User: What is the target, and where does the binder sit on it?

Advisor: It is a CULT domain-containing protein from a Leptospiraceae bacterium. The site is a set of strands bearing largely hydrophobic side chains, bordered by loops with polar and charged ones. All structures and binding outcomes here are computational predictions, not laboratory measurements.

User: The target sequence, possibly one domain of the protein, is: MRLIPLAEQKPGSEYPDAVRELLRSRNTKLRDAEETRELHQKERSEYAPWLVCARCAEPITMPENACSVDGRHRHICTNPQGITFEIGCFTQAPGVQTVGPEIIEHTWFAHYAWRIALCSRCHTHLGWCYTQERSADTDTLTKFAGLILNRLRAGNMPGSFS

The starting design, an 80-residue minibinder, is: MSEIEKQFEELLSQLREAAKRKREEGLKPYLDDLADEFEFQGSGLAIYVLKEGKNSEEAKAKAKEFLEAMEKLVKEILSQ

Predicted structure:
Amino acid sequence: MRLIPLAEQKPGSEYPDAVRELLRSRNTKLRDAEETRELHQKERSEYAPWLVCARCAEPITMPENACSVDGRHRHICTNPQGITFEIGCFTQAPGVQTVGPEIIEHTWFAHYAWRIALCSRCHTHLGWCYTQERSADTDTLTKFAGLILNRLRAGNMPGSFS
Amino acid sequence: MSEIEKQFEELLSQLREAAKRKREEGLKPYLDDLADEFEFQGSGLAIYVLKEGKNSEEAKAKAKEFLEAMEKLVKEILSQ
Repeated sequence: MRLIPLAEQKPGSEYPDAVRELLRSRNTKLRDAEETRELHQKERSEYAPWLVCARCAEPITMPENACSVDGRHRHICTNPQGITFEIGCFTQAPGVQTVGPEIIEHTWFAHYAWRIALCSRCHTHLGWCYTQERSADTDTLTKFAGLILNRLRAGNMPGSFS
Repeated sequence: MSEIEKQFEELLSQLREAAKRKREEGLKPYLDDLADEFEFQGSGLAIYVLKEGKNSEEAKAKAKEFLEAMEKLVKEILSQ
């Protein structure tokens, strides 16, 4: 039985939900401090915005990869140990590495087997990569990443100019 | 399967010992999170094996994949 605070219970359609605010934190800073955009854009023409590992800043995925699974981008899931995660769904997450075999047991997404997804650089557990089991449904994604949103933050690709 | 379980327990012990050292150094215990997830994946694998009702070839292959992936990762982490 789940009780949700009033402000967080509003659908994400009218005003920023938690996912949009996480993905927009850089845009909000740009909006608040927008004066030298021209110079900033010129110096940043080779960068694309990233969601990075909150621990080590490794680029994990891009906001453009956000997708919906079972009609939602954001899911609140609880594992058998009682630990609850808020995950966002992404079509790909090149900054993670997967570990272990595909396992259907304990999955939160029917017909999707999961594998552990770690930050490729620092091995922080960032979520799970899901693969559809044996063409269960042609109307759904073949695979996606479910990433723990509070273990990501907005950032630029590290190491481009270091 | 008994040899697989022994190898898993050894790898998990190595990972948890590394996590203990990182905590003693004042670093965040990210390796504890990793060790917990490996244990969880092993639990799911064990349920899969029970559903097969015996040591099927598919169950053996999945268990080998699990151990190989875990061993590779533990070696990578310990070499850093």

How do they meet?

Advisor: In the computed structure, the binder's second helix lies across target Trp114, Ile116, Leu118 and Trp128, while its third rests on Pro101 and His123.

User: Take the best design so far as the parent sequence each time. What does binder Lys60 to Arg do?

Advisor: The mutant ranks lower. Neither side chain keeps a steady hold on the target from this third-helix position. The binder adopts a different pose, which the contacts do not explain.

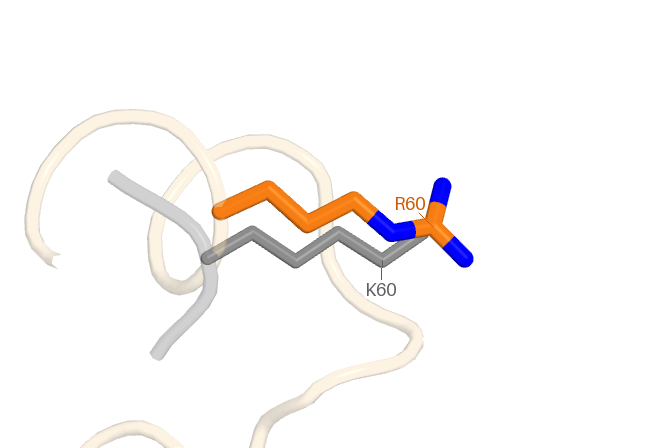
Lys60 to Arg, with the old side chain gray and the new one orange; target residues, blue in these close-ups, are too distant to appear. Each close-up shows one of several predicted models, with close polar atoms joined by dashes; the text goes by what most predictions agree on, which may be fewer bonds.

User: And Gly44 to Glu with Lys51 to Phe, in the second helix?

Advisor: Predicted affinity falls sharply, and no reliable pose emerges. In the parent, Gly44 grazes target Ile103, Glu105 and His106, and Lys51 forms a salt bridge with Glu105. Crowding, an acid beside an acid or the missing bridge could each be responsible.

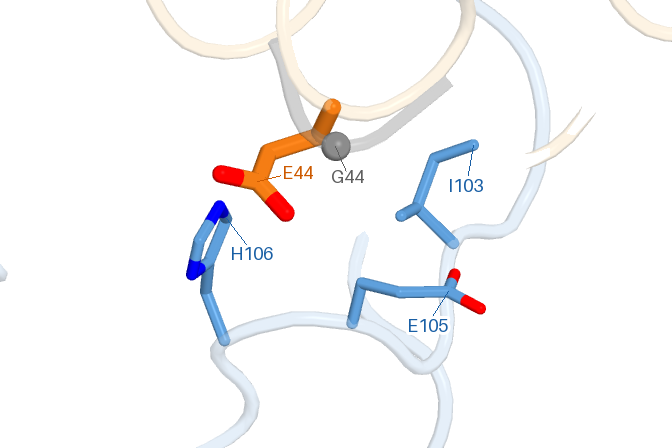
Gly44 to Glu, overlaid on the parent's pose by target Ile103, Glu105 and His106.

User: What about Ile47 to Arg with Gln80 to Met, at the binder's C-terminus?

Advisor: The calculation disfavors the pair. Ile47 rests against target Glu105, but Arg finds no stable partner despite its complementary charge. Met80 sits more closely on target His123 than Gln does, yet binder Phe40 leaves target Trp114 and binder Gln41 loses its hydrogen bond to the target's Val99 backbone.

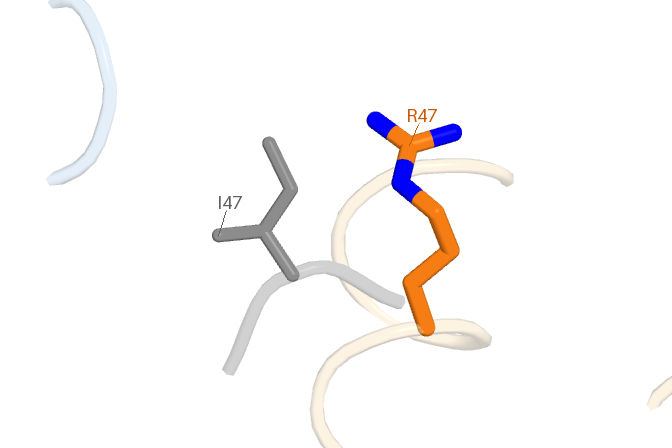
Ile47 to Arg, with no target residue near enough to draw.

User: How does Tyr48 to Phe fare, in the second helix?

Advisor: Predicted binding is reduced. Tyr48 leans on target Glu105, whereas Phe, lacking the hydroxyl, makes no lasting contact here. The pose shifts, costing the same Phe40 and Gln41 contacts and binder Glu37's hydrogen bond to target Trp128.

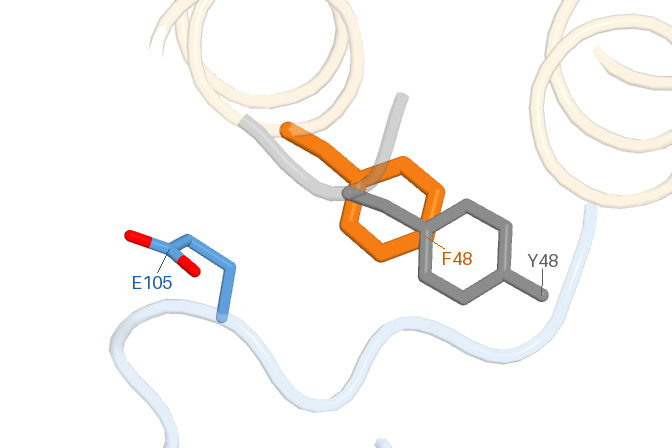
Tyr48 to Phe beside target Glu105.

User: And Asp33 to Glu, earlier in that helix?

Advisor: Predicted affinity increases, and this becomes the parent sequence. Asp only brushes target His125 and Arg151. Glu lies against target Phe85, hydrogen-bonds to His125 and forms a salt bridge with Arg151, probably because its extra methylene brings the same charge within reach. Binder Lys28 also gains a hydrogen bond to the target's Cys122 backbone.

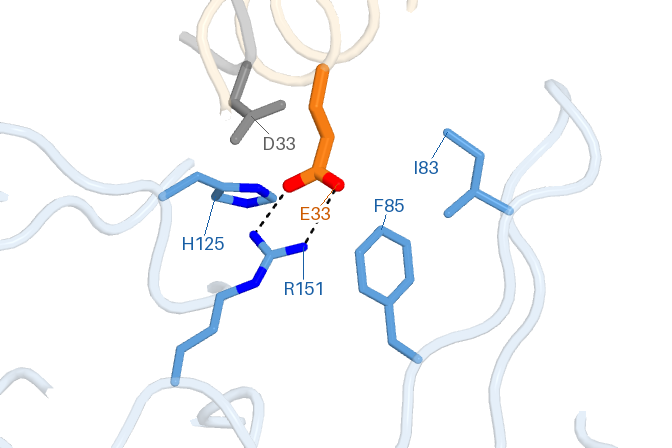
Asp33 to Glu among target Ile83, Phe85, His125 and Arg151.

User: What happens with Leu27 to Gly and Leu34 to Trp, also in the second helix?

Advisor: This mutant ranks far lower, with no dependable pose. Leu27 merely skims target Arg55, but Leu34 nestles against Ile116 and Leu118. Trp may be too bulky there, and Gly may loosen the helix; their effects cannot be separated.

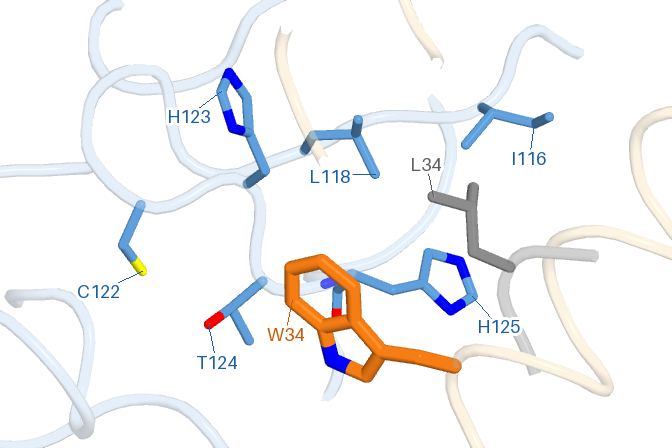
Leu34 to Trp, overlaid on the parent's pose near target Ile116, Leu118 and His125.

User: And Phe40 to Tyr in the second helix, with Glu65 to Ile in the third?

Advisor: Predicted affinity drops steeply, and the model cannot place the binder confidently. Phe40 fits against target Asn79, Pro80, Gln81 and Trp114, perhaps leaving no room for a hydroxyl. Glu65 touches target Pro101 and makes a salt bridge with Arg115, which Ile cannot do. Either mutation could be the cause.

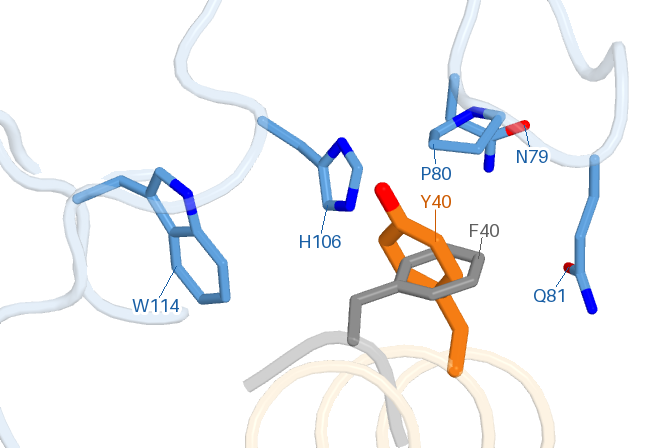
Phe40 to Tyr by target Asn79, Pro80, Gln81, His106 and Trp114.

User: What about Leu27 to Tyr with Ala69 to Leu, in the third helix?

Advisor: It ranks lower. The larger side chains gain little: Tyr27 still only skims target Arg55, and Leu69 grazes Gly100, where Ala grazes both Val99 and Gly100. Binder Phe66 reaches Gly100, but Lys62 loses its hydrogen bond to the target's Glu102 backbone and Glu65 leaves Pro101. Added bulk may disturb this helix's seating.

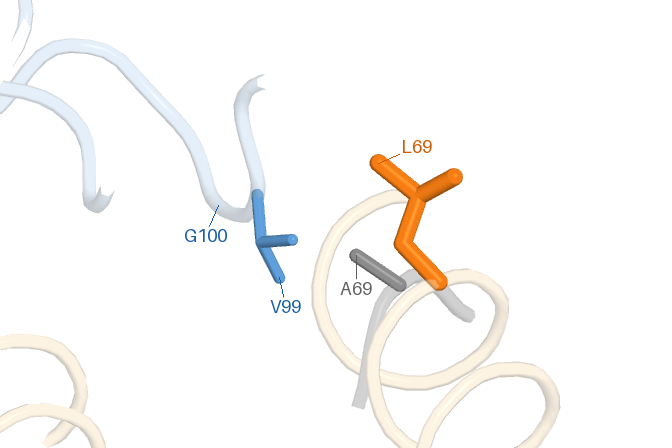
Ala69 to Leu next to target Val99 and Gly100.

User: What does Glu37 to Lys do, midway along the second helix?

Advisor: The calculation strongly disfavors it and settles on no trustworthy pose. Glu37 lies against target Ile116, His125 and Trp128, hydrogen-bonding to the last. Lys cannot accept a hydrogen bond from the indole and would bring positive charge near target Arg151, both plausible reasons.

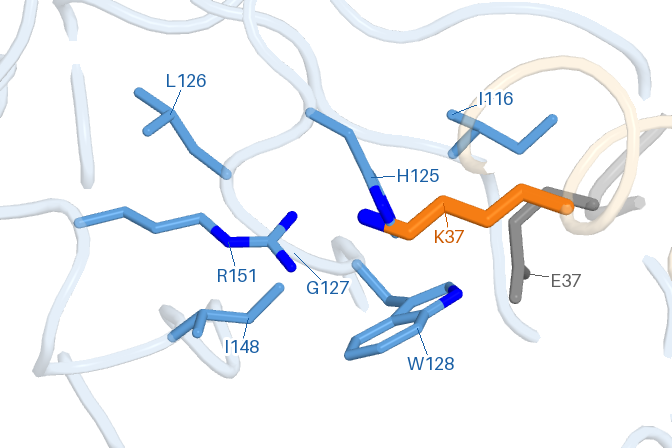
Glu37 to Lys, overlaid on the parent's pose near target Ile116, His125, Trp128 and Arg151.

User: And Gly44 to Gln?

Advisor: Predicted binding is greatly reduced, again without a reliable pose. Gln is neutral and the only mutation here, so the gap beside target Ile103, Glu105 and His106 seems too tight for a long side chain, whatever its charge.

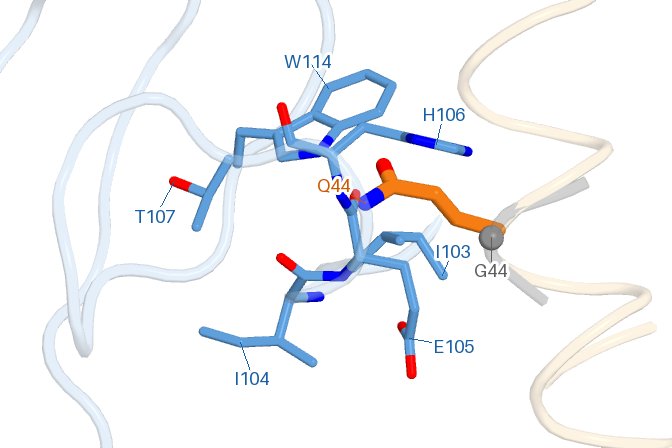
Gly44 to Gln, overlaid on the parent's pose near target Ile103, Glu105, His106 and Trp114.

User: How about Pro29 to Leu, early in the second helix?

Advisor: Predicted affinity decreases a great deal. Pro29 sits against target Arg55, and Leu does not keep that contact. Binder Lys28 and Gln41 lose hydrogen bonds to the target backbone, and Glu65 slips off Pro101. Proline's rigid ring may shape this end of the helix.

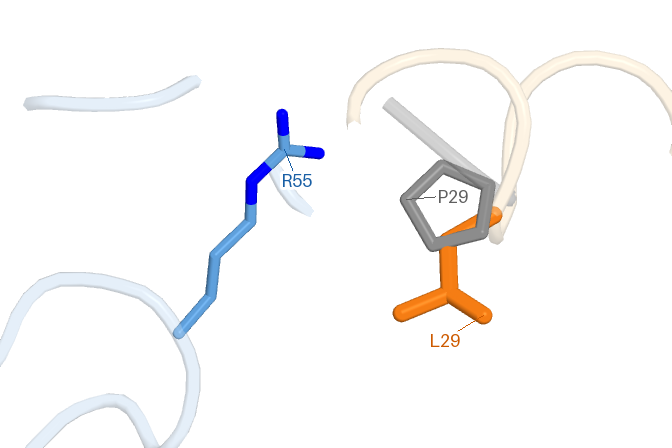
Pro29 to Leu near target Arg55.

User: And Pro29 to Ile with Tyr30 to Glu?

Advisor: The pair ranks much lower. Ile keeps the contact with target Arg55, but Glu30 only brushes Arg151, whereas Tyr30 lies against both Thr124 and Arg151. Binder Ile77 reaches target His123, while Lys28 and Glu33 lose their hydrogen bonds. Removing either the proline or the aromatic ring could account for this.

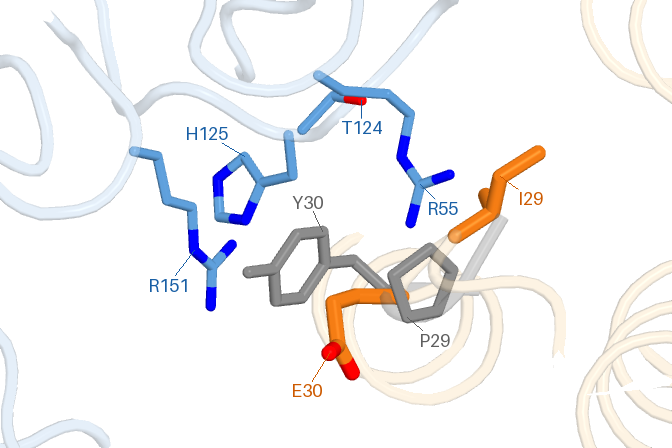
Pro29 to Ile and Tyr30 to Glu by target Arg55, Thr124, His125 and Arg151.

User: What about Asp36 to Asn with Gly44 to Ala?

Advisor: Predicted binding is improved, and both mutations enter the parent sequence. In the second helix, Asn36 grazes target Gln81 and Ile83 just as Asp does, while Ala44 reaches Trp114. A methyl plausibly fills the small gap and steadies the helix, though neither mutation is tested alone. Binder Leu27 and Tyr30 settle onto target Arg55 as Pro29 leaves it, and Lys28 gives up its bond to Cys122.

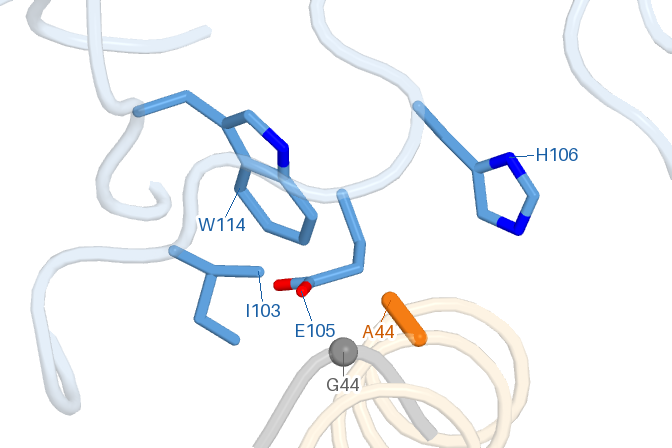
Gly44 to Ala among target Ile103, Glu105, His106 and Trp114.

User: And Glu37 to Phe?

Advisor: Predicted affinity falls a long way, leaving no credible pose. A ring might seem suited to target Ile116 and Trp128, but Phe, like Lys, cannot accept the hydrogen bond that Glu does. The spot appears to need a polar partner.

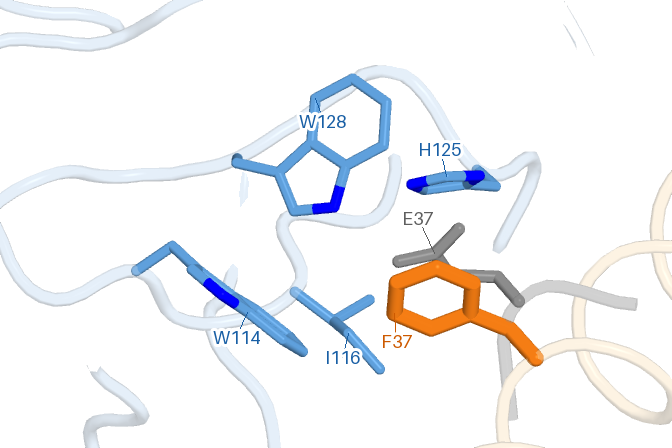
Glu37 to Phe by target Trp114, Ile116, His125 and Trp128.

User: What does Tyr48 to Phe do together with Leu73 to Val, in the third helix?

Advisor: The calculation favors this mutant, making it the parent sequence. Val73 retains Leu's contacts with target Leu118 and His123 and adds Val99, perhaps because a shorter side chain seats more closely. Phe48 now stays against target Glu105, and binder Phe40 gains Gln81. Phe48 alone ranks lower in the starting design, which hints at Val73, but the parent has changed too, so credit is uncertain.

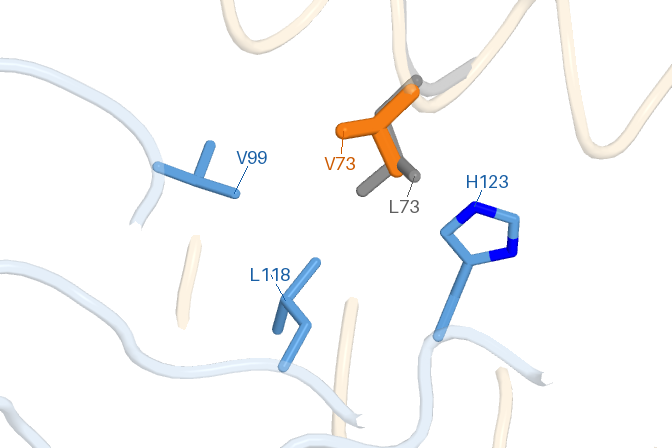
Leu73 to Val against target Val99, Leu118 and His123.

User: And Lys28 to Asn, in the second helix?

Advisor: Predicted affinity decreases. Lys28 has no steady target contact in this parent, and Asn just brushes target Arg55. Neighboring Leu27 loses its hold on Arg55, so the effect may be indirect.

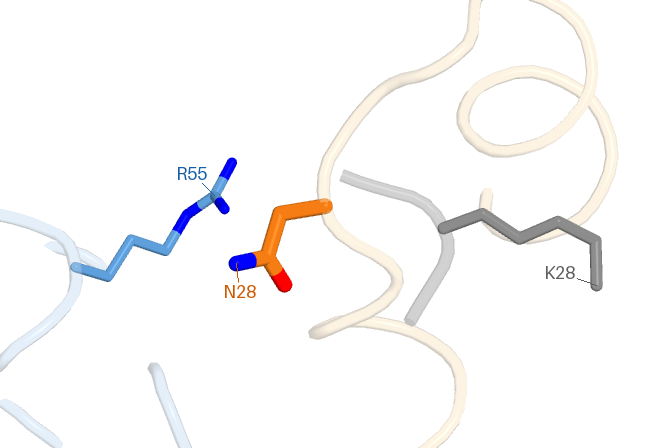
Lys28 to Asn near target Arg55.

User: What about Phe38 to Trp with Ala69 to His?

Advisor: It ranks far lower. From the second helix, Phe38 covers target Val99 and Ile116; Trp keeps only Val99, which His69 also presses against. The pose shifts, and binder Glu33, Phe40 and Val73 lose packing against target Arg151, Asn79 and Val99, respectively. The bigger side chains may overcrowd the space around Val99.

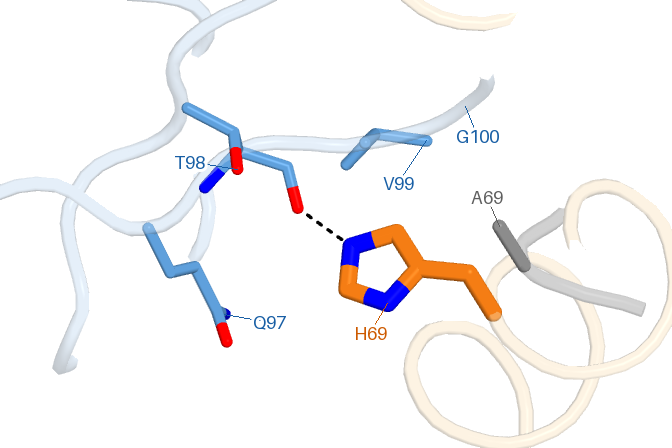
Ala69 to His beside target Gln97, Thr98, Val99 and Gly100.

User: Which design is best overall?

Advisor: The one carrying Asp33 to Glu, Asp36 to Asn, Gly44 to Ala, Tyr48 to Phe and Leu73 to Val. It ranks far higher than the start, with a confidently predicted interface.

Its sequence is: MSEIEKQFEELLSQLREAAKRKREEGLKPYLDELANEFEFQGSALAIFVLKEGKNSEEAKAKAKEFLEAMEKVVKEILSQ

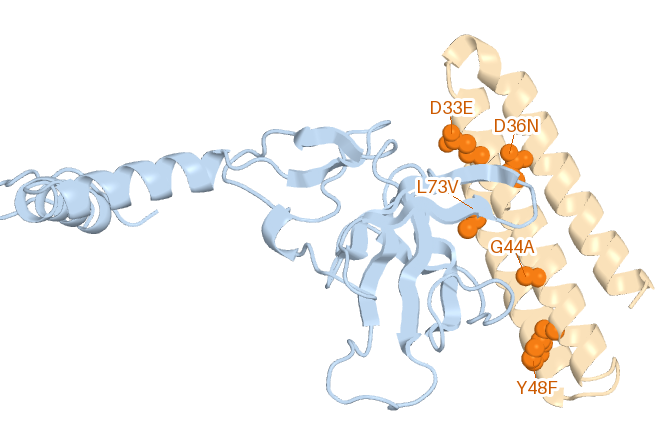
The final complex, with the target pale blue, the binder pale orange and side chains that differ from the start as orange spheres.

User: So what does this target want from a binder?

Advisor: The predictions favor closely fitting nonpolar side chains at the center: binder Leu34, Phe38 and Val73 over target Val99, Ile116 and Leu118, and Phe40 with a small Ala44 against Trp114. They favor Glu37 as a hydrogen-bond acceptor for target Trp128, and Glu33 with the length to reach Arg151.

At the edges, the best design keeps binder Leu27 and Tyr30 on target Arg55, and Ile47, Phe48 and a positive Lys51 around Glu105. Binder Lys62, Glu65 and Phe66 rest on target Pro101.

The calculations argue against long side chains at binder position 44 and against replacing Glu37 or Pro29. Extra bulk at 34, 38, 40 or 69 also looks unfavorable, though that evidence comes only from paired mutations.